Q: The target is a bacterial carboxypeptidase family protein, possibly a single domain of it, and the binder is a nanobody.

Target: MKMKLVDSNSKKPLANTRMQLQIKGKNSGFLTLTTDPKGEFTLDDKYKNQQMTASVNGMQSQWTTISENATIQIASRQSVMEKMK

Starting design: EVQLVESGGGLVQPGGSLRLSCAASGRSLSLYVMAWFRQAPGQEREFVAGIDSDGGFTLYADSVRGRFTNSRDNSKNTLYLQMNSLRAEDTAVYYCAAMPASRGYFNGDESDLDYWGQGTLVTVSS

A model of the two together, with the target as the first chain:
Amino acid sequence: MKMKLVDSNSKKPLANTRMQLQIKGKNSGFLTLTTDPKGEFTLDDKYKNQQMTASVNGMQSQWTTISENATIQIASRQSVMEKMK
Amino acid sequence: EVQLVESGGGLVQPGGSLRLSCAASGRSLSLYVMAWFRQAPGQEREFVAGIDSDGGFTLYADSVRGRFTNSRDNSKNTLYLQMNSLRAEDTAVYYCAAMPASRGYFNGDESDLDYWGQGTLVTVSS
């Protein structure tokens, strides 16, 4: 399954970004991924319909259902700091 | 190769606290998923806690959730286990262990860990 990581404030894809991903449900666990130049990543189909959350540089996303073309939204440290200025 | 050395074990009364340390050398801990396991006398070694390479996500065995906190300080190349509200059942040799973060999915399976420390004994007794 192909999915995308985007900045929740700017809505732009987070390309080439190392992230930690936690999967909740049967066989809960975590892994490290790096998104491609389009901000995309893949997961095994066995995780379909489980919940995932991502962490990038200490920022954590909302829980998102794992499905084809799902999008994880996460605030980058840069965009959060710019918003708070 | 990463080398791991645990410390901070000892004798403590029920309800007490201990903080275990796992000092790493040879490689930066930022490259590894880190975990704590424990083995009580006559028991199989069991998963206690795991933490991802950046410290963003942790896993805990149900028996320790809410009482133990796994953390890491990558600038000191050290993993920590803060143990609160200790019980007699927590008596065991505690091991830190590591697997490369790039290997893939970690869910507490002992067989995924490549590098192990020697262990530190925690005894909880009145």

How does this design sit on the target?

A: All structures and outcomes here are computed predictions, not assay results. Numbering runs sequentially along each chain, without an antibody scheme.

The site is mostly strand. In the binder's CDR2, F57 lies across target Q20, L21, Q22, F30, T53, A54, S55 and Q60. Binder D52 rests against target Q20 and F30, while binder S53 hydrogen-bonds to target R18 and D54 forms a salt bridge with it. Binder Y105 and F106 in CDR3, and V33 in CDR1, also meet target F30.

Q: How does the first trial, F57->S in CDR2, alter the way the binder recognises the target?

A: Predicted recognition worsens sharply. The phenylalanine spans neighbouring target strands, and with serine no reliable binding arrangement emerges. A small polar side chain probably leaves too much of that surface uncovered. The starting design remains the running best.

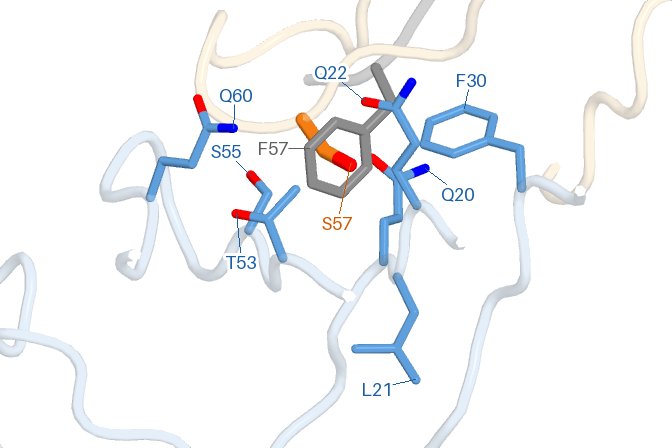
F57->S near target Q20, Q22 and F30, with the old side chain gray, the new one orange and target residues blue. These views use one predicted model apiece and draw its polar contacts as dashes; the text follows the consensus of the predictions, so the two can differ.

Q: Would the Y105->F variant, in CDR3, hurt the binder's grip?

A: No, it is predicted to improve it, and becomes the running best. Tyrosine sits against target I23, G29, F30, L31 and Y47 and hydrogen-bonds to the backbone of N27 and G29. Phenylalanine gives up those bonds, keeps the other contacts and adds target S28. This largely hydrophobic patch seems to suit a ring without the hydroxyl.

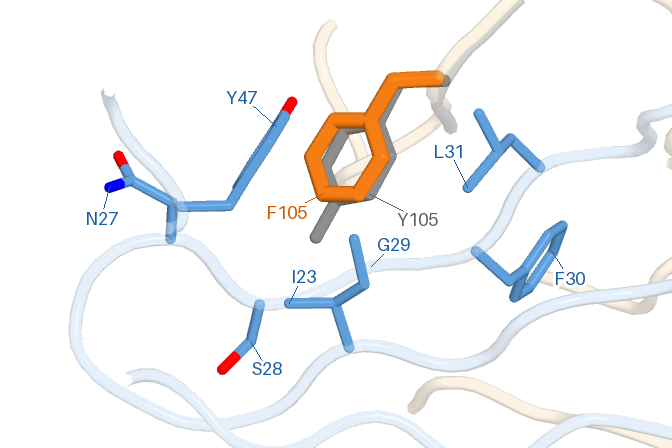
Y105->F among target I23, F30, L31 and Y47.

Q: Could D54->Y/F57->D/G104->I give the binder a tighter hold?

A: No, a far looser hold is expected, with no dependable placement. In the running best, binder D54 hydrogen-bonds to target Q20, and G104 in CDR3 grazes target F30 and L31. Both gain bulk while a charge replaces the F57 ring. Losing that ring could be enough, but the effects cannot be separated.

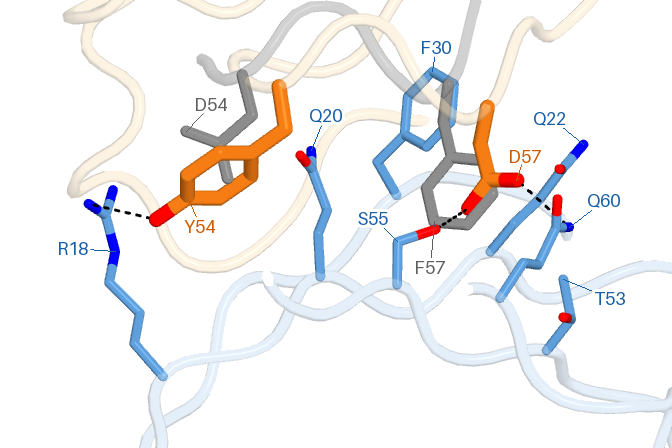
F57->D and D54->Y near target R18, Q20 and Q22.

Q: Can the F57->Y variant out-bind the running best?

A: No, it is predicted to fall far short. The ring survives, yet the complex becomes uncertain. The added hydroxyl may lack room or a partner where phenylalanine fits against the target strands.

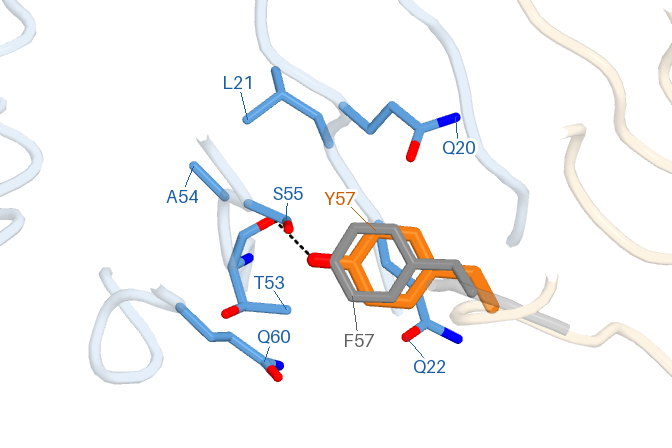
F57->Y beside target Q20, Q22 and S55.

Q: How does F57->H alter recognition?

A: Modelled recognition is much worse, and the binder finds no convincing position. Histidine is flat but smaller and more polar, so it probably makes a poor cover for the surface around target L21 and F30.

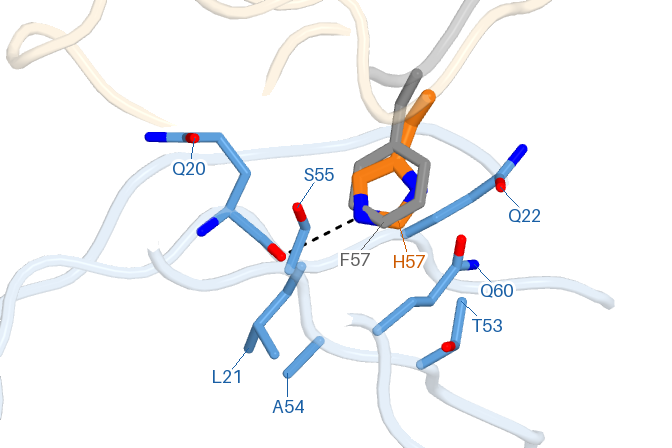
F57->H beside target Q20, L21 and Q22.

Q: Would D52->Q/F57->N, both in CDR2, hurt the grip?

A: Yes, predicted binding weakens greatly, leaving no trustworthy geometry. Binder D52, against target Q20 and F30, becomes longer and neutral, while F57 becomes a small amide. The result resembles the other F57 replacements, so it says little about glutamine at 52.

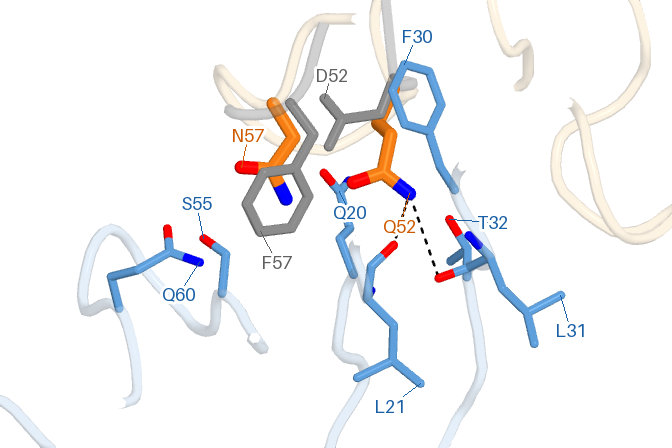
F57->N and D52->Q near target Q20 and F30.

Q: Could F57->G give a tighter hold?

A: No, the computed hold is far looser, with no settled orientation. Glycine removes the side chain that reaches from target Q20 across to Q60, and may also make CDR2 floppier.

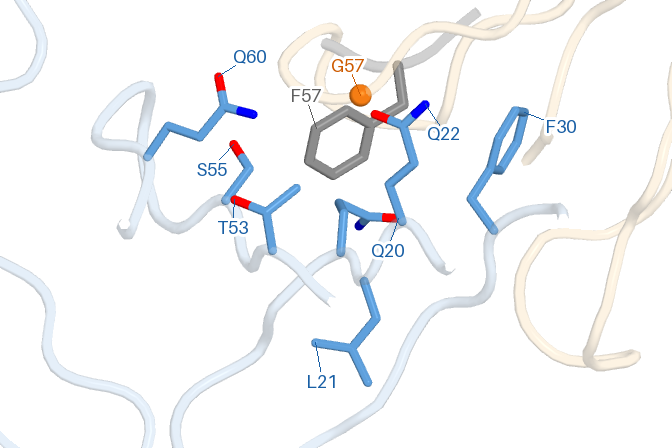
F57->G facing target Q20, Q22 and Q60.

Q: Can G50->A/S53->D/F105->M, spanning CDR2 and CDR3, out-bind the running best?

A: No, it falls short in the prediction. Binder A50 meets target F30 more fully than glycine does, and binder L59 now reaches it too. Binder D53 trades serine's hydrogen bonds with target R18 and Q20 for a salt bridge to R18 and a hydrogen bond to T32. M105 loses target S28 but keeps the rest of its patch. Flexible methionine may fit less well than a ring, though no replacement is isolated.

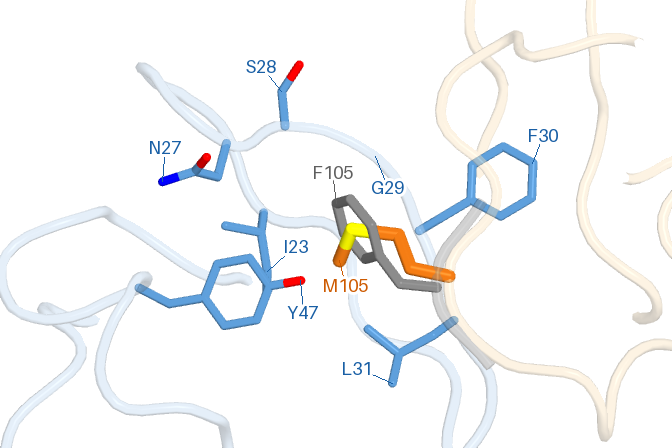
F105->M among target I23, S28, L31 and Y47.

Q: How does T58->S/A101->V/F106->L, in the same two loops, alter recognition?

A: Predicted recognition drops steeply, and no reliable complex forms. Beforehand, binder T58 has a backbone hydrogen bond with target Q22, and A101 skims target R18 and T32. Binder F106 leans on target F30, and their backbones hydrogen-bond. Losing that aromatic pairing is a plausible cause, but the other replacements may contribute.

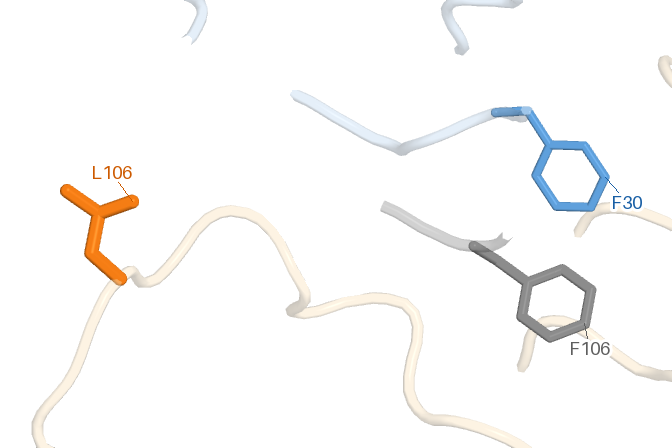
F106->L beside target F30, overlaid on the running best's pose.

Q: Would F106->E on its own hurt the grip?

A: Yes, it is expected to weaken binding severely, leaving the placement unresolved. Glutamate could in principle make the same backbone bond, so the likely problem is a charge replacing the ring against target F30.

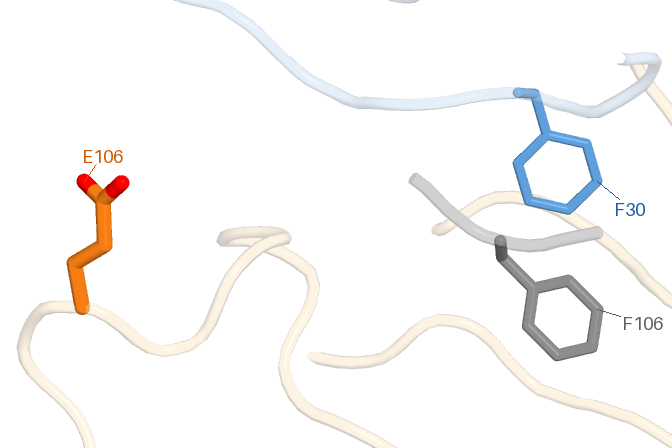
F106->E beside target F30, overlaid on the running best's pose.

Q: Could F57->R give a tighter hold?

A: No, a much looser hold is predicted, without a credible docking position. Arginine has the length to reach across the strands, but a flexible, charged chain apparently cannot stand in for phenylalanine's nonpolar face.

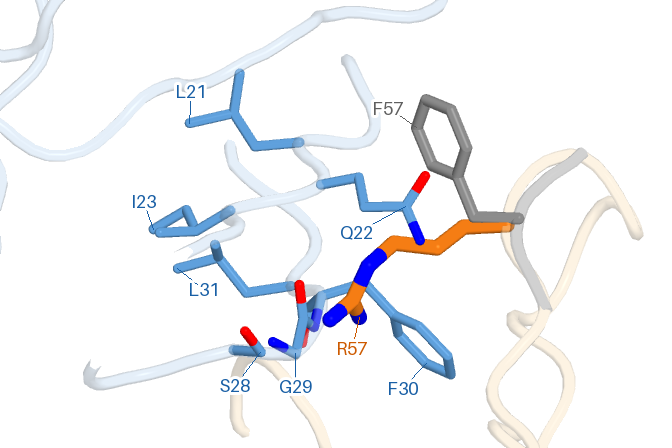
F57->R near target L21, Q22 and F30, overlaid on the running best's pose.

Q: Can V33->I/S53->A/L113->M, one in each CDR, out-bind the running best?

A: No, it is computed to fall short. Binder I33 meets target F30 as valine does, and position 113 makes no lasting contact either way. Binder A53 cannot keep serine's hydrogen bonds to target R18 and Q20, and binder F57 loses touch with F30. These losses may explain the decline, without pinning it on one replacement.

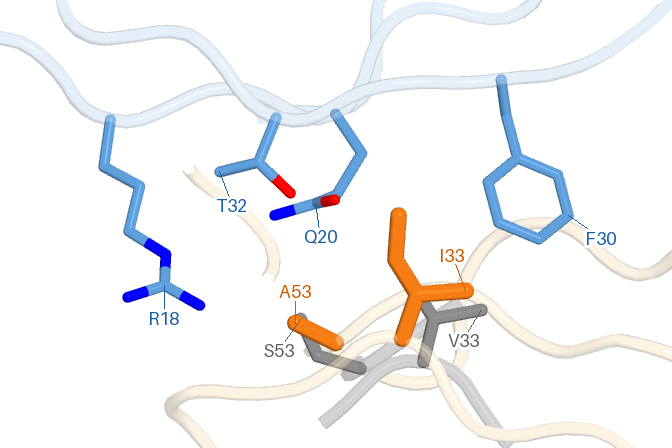
S53->A and V33->I near target R18, Q20 and F30.

Q: How does D52->N/S53->E/S102->G, in CDR2 and CDR3, alter recognition?

A: Predicted recognition improves, and this becomes the running best. Binder N52 stays against target F30 and now hydrogen-bonds to Q20. Binder E53 exchanges serine's bonds for a salt bridge with target R18 and a hydrogen bond to T32, which G102 also brushes. Meanwhile, binder D54 eases away from target Q20, and F57 from Q60.

An acid suits the positive R18, and neutralising 52 may avoid crowding negative charges. Still, D53 makes the same kinds of contact in a variant that fares worse, so the credit belongs to the combination.

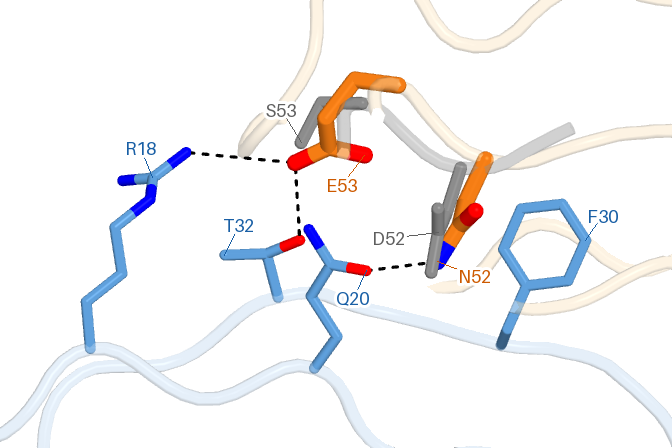
S53->E and D52->N near target R18, Q20 and T32.

Q: Would G50->L/L59->D/F106->W, again in CDR2 and CDR3, hurt the grip?

A: Yes, modelled binding weakens greatly, with no well-defined complex. Binder G50 only skims target F30, binder L59 rests on target S28, and F106 pairs with F30. Leucine and tryptophan may overcrowd F30 while aspartate adds a charge nearby, but their separate effects are unknown.

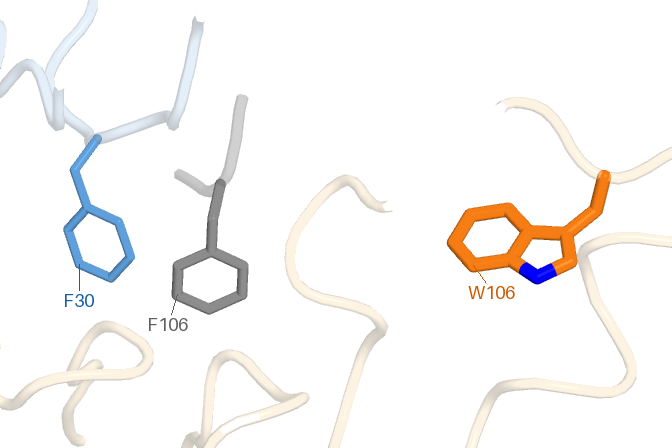
F106->W beside target F30, overlaid on the running best's pose.

Q: Could L29->F/D54->G, in CDR1 and CDR2, give a tighter hold?

A: Yes, a tighter hold is predicted, and both replacements join the running best. Binder position 29 has no stable target contact before or after, and 54 only brushes target Q20 in either form. The contacts do not explain the gain, which might come from loop shape or from removing an acid beside binder E53.

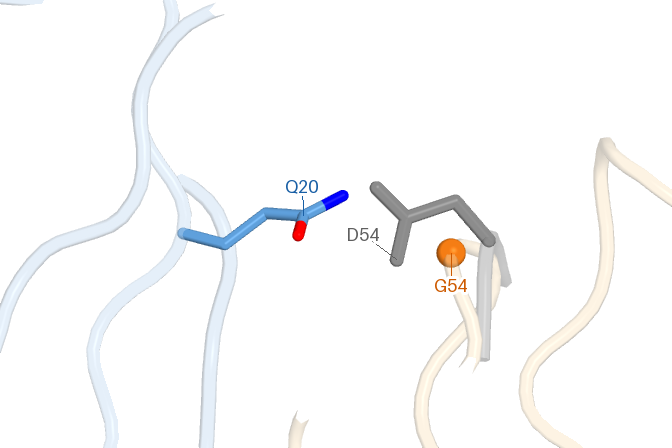
D54->G near target Q20.

Q: Can the V33->F variant, in CDR1, out-bind the running best?

A: Yes, in the prediction it can, and it is carried forward. Valine reaches only target F30, while phenylalanine extends to L31 as well. The larger ring probably covers more of this hydrophobic stretch.

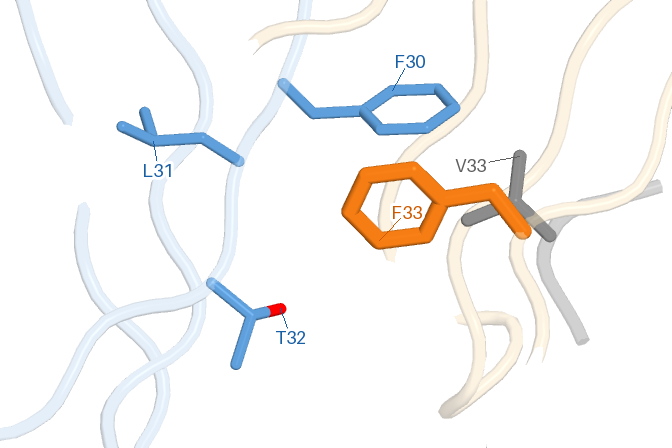
V33->F beside target F30, L31 and T32.

Q: How does F106->N alter recognition?

A: Predicted recognition worsens sharply, and the binder has no assured position, so the running best stands. Asparagine is neutral yet fares badly like glutamate, suggesting that losing the nonpolar ring against target F30 is costly even without adding charge.

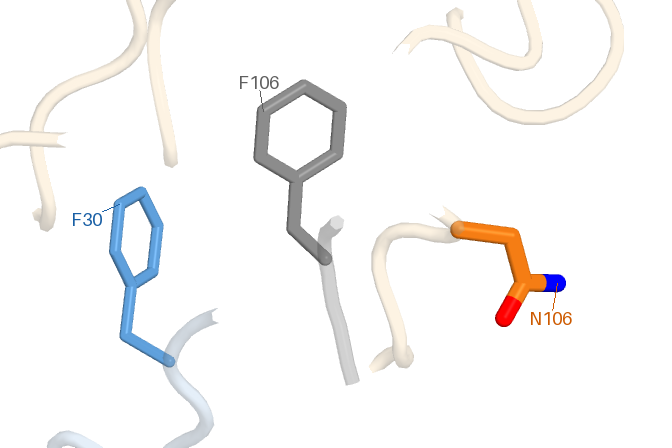
F106->N beside target F30, overlaid on the running best's pose.

Q: Which design is best overall?

A: The one carrying L29->F/V33->F/D52->N/S53->E/D54->G/S102->G/Y105->F. It is predicted to bind far better than the starting design, with a confidently modelled interface.

Final design: EVQLVESGGGLVQPGGSLRLSCAASGRSFSLYFMAWFRQAPGQEREFVAGINEGGGFTLYADSVRGRFTNSRDNSKNTLYLQMNSLRAEDTAVYYCAAMPAGRGFFNGDESDLDYWGQGTLVTVSS

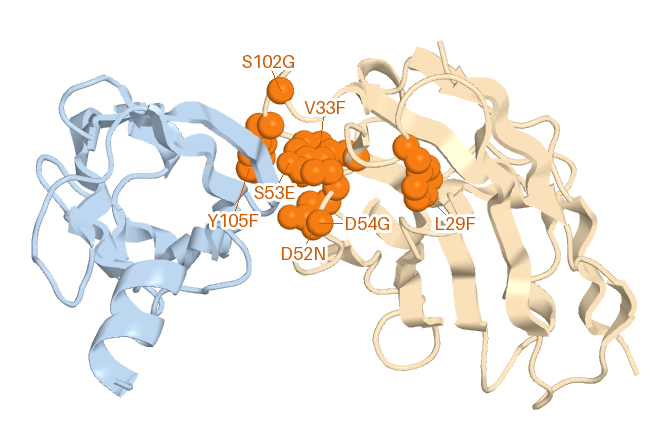
The whole final complex, with the target pale blue, the binder pale orange and side chains that differ from the start as orange spheres.

Q: What does this target want from a binder?

A: The predictions favor phenylalanines gathered around target F30. Binder F57 spans the strands and F106 pairs with F30 through both ring and backbone. Binder F105 covers the patch around target I23, L31 and Y47, and F33 adds contact with F30 and L31.

At the polar edge, they favor binder N52 and E53, introduced together with G102. In the final design both hydrogen-bond to target Q20, and E53 also bonds to T32 and forms a salt bridge with R18. Binder T58 keeps its backbone bond to target Q22, and L59 rests against S28 and G29. Binder F29 and G54 are favored as a pair, for unclear reasons.

Above all, the predictions argue against replacing binder F57, even with tyrosine, or putting a polar or charged side chain at 106. Leucine and tryptophan at 106 also fare badly, though only ever alongside other replacements.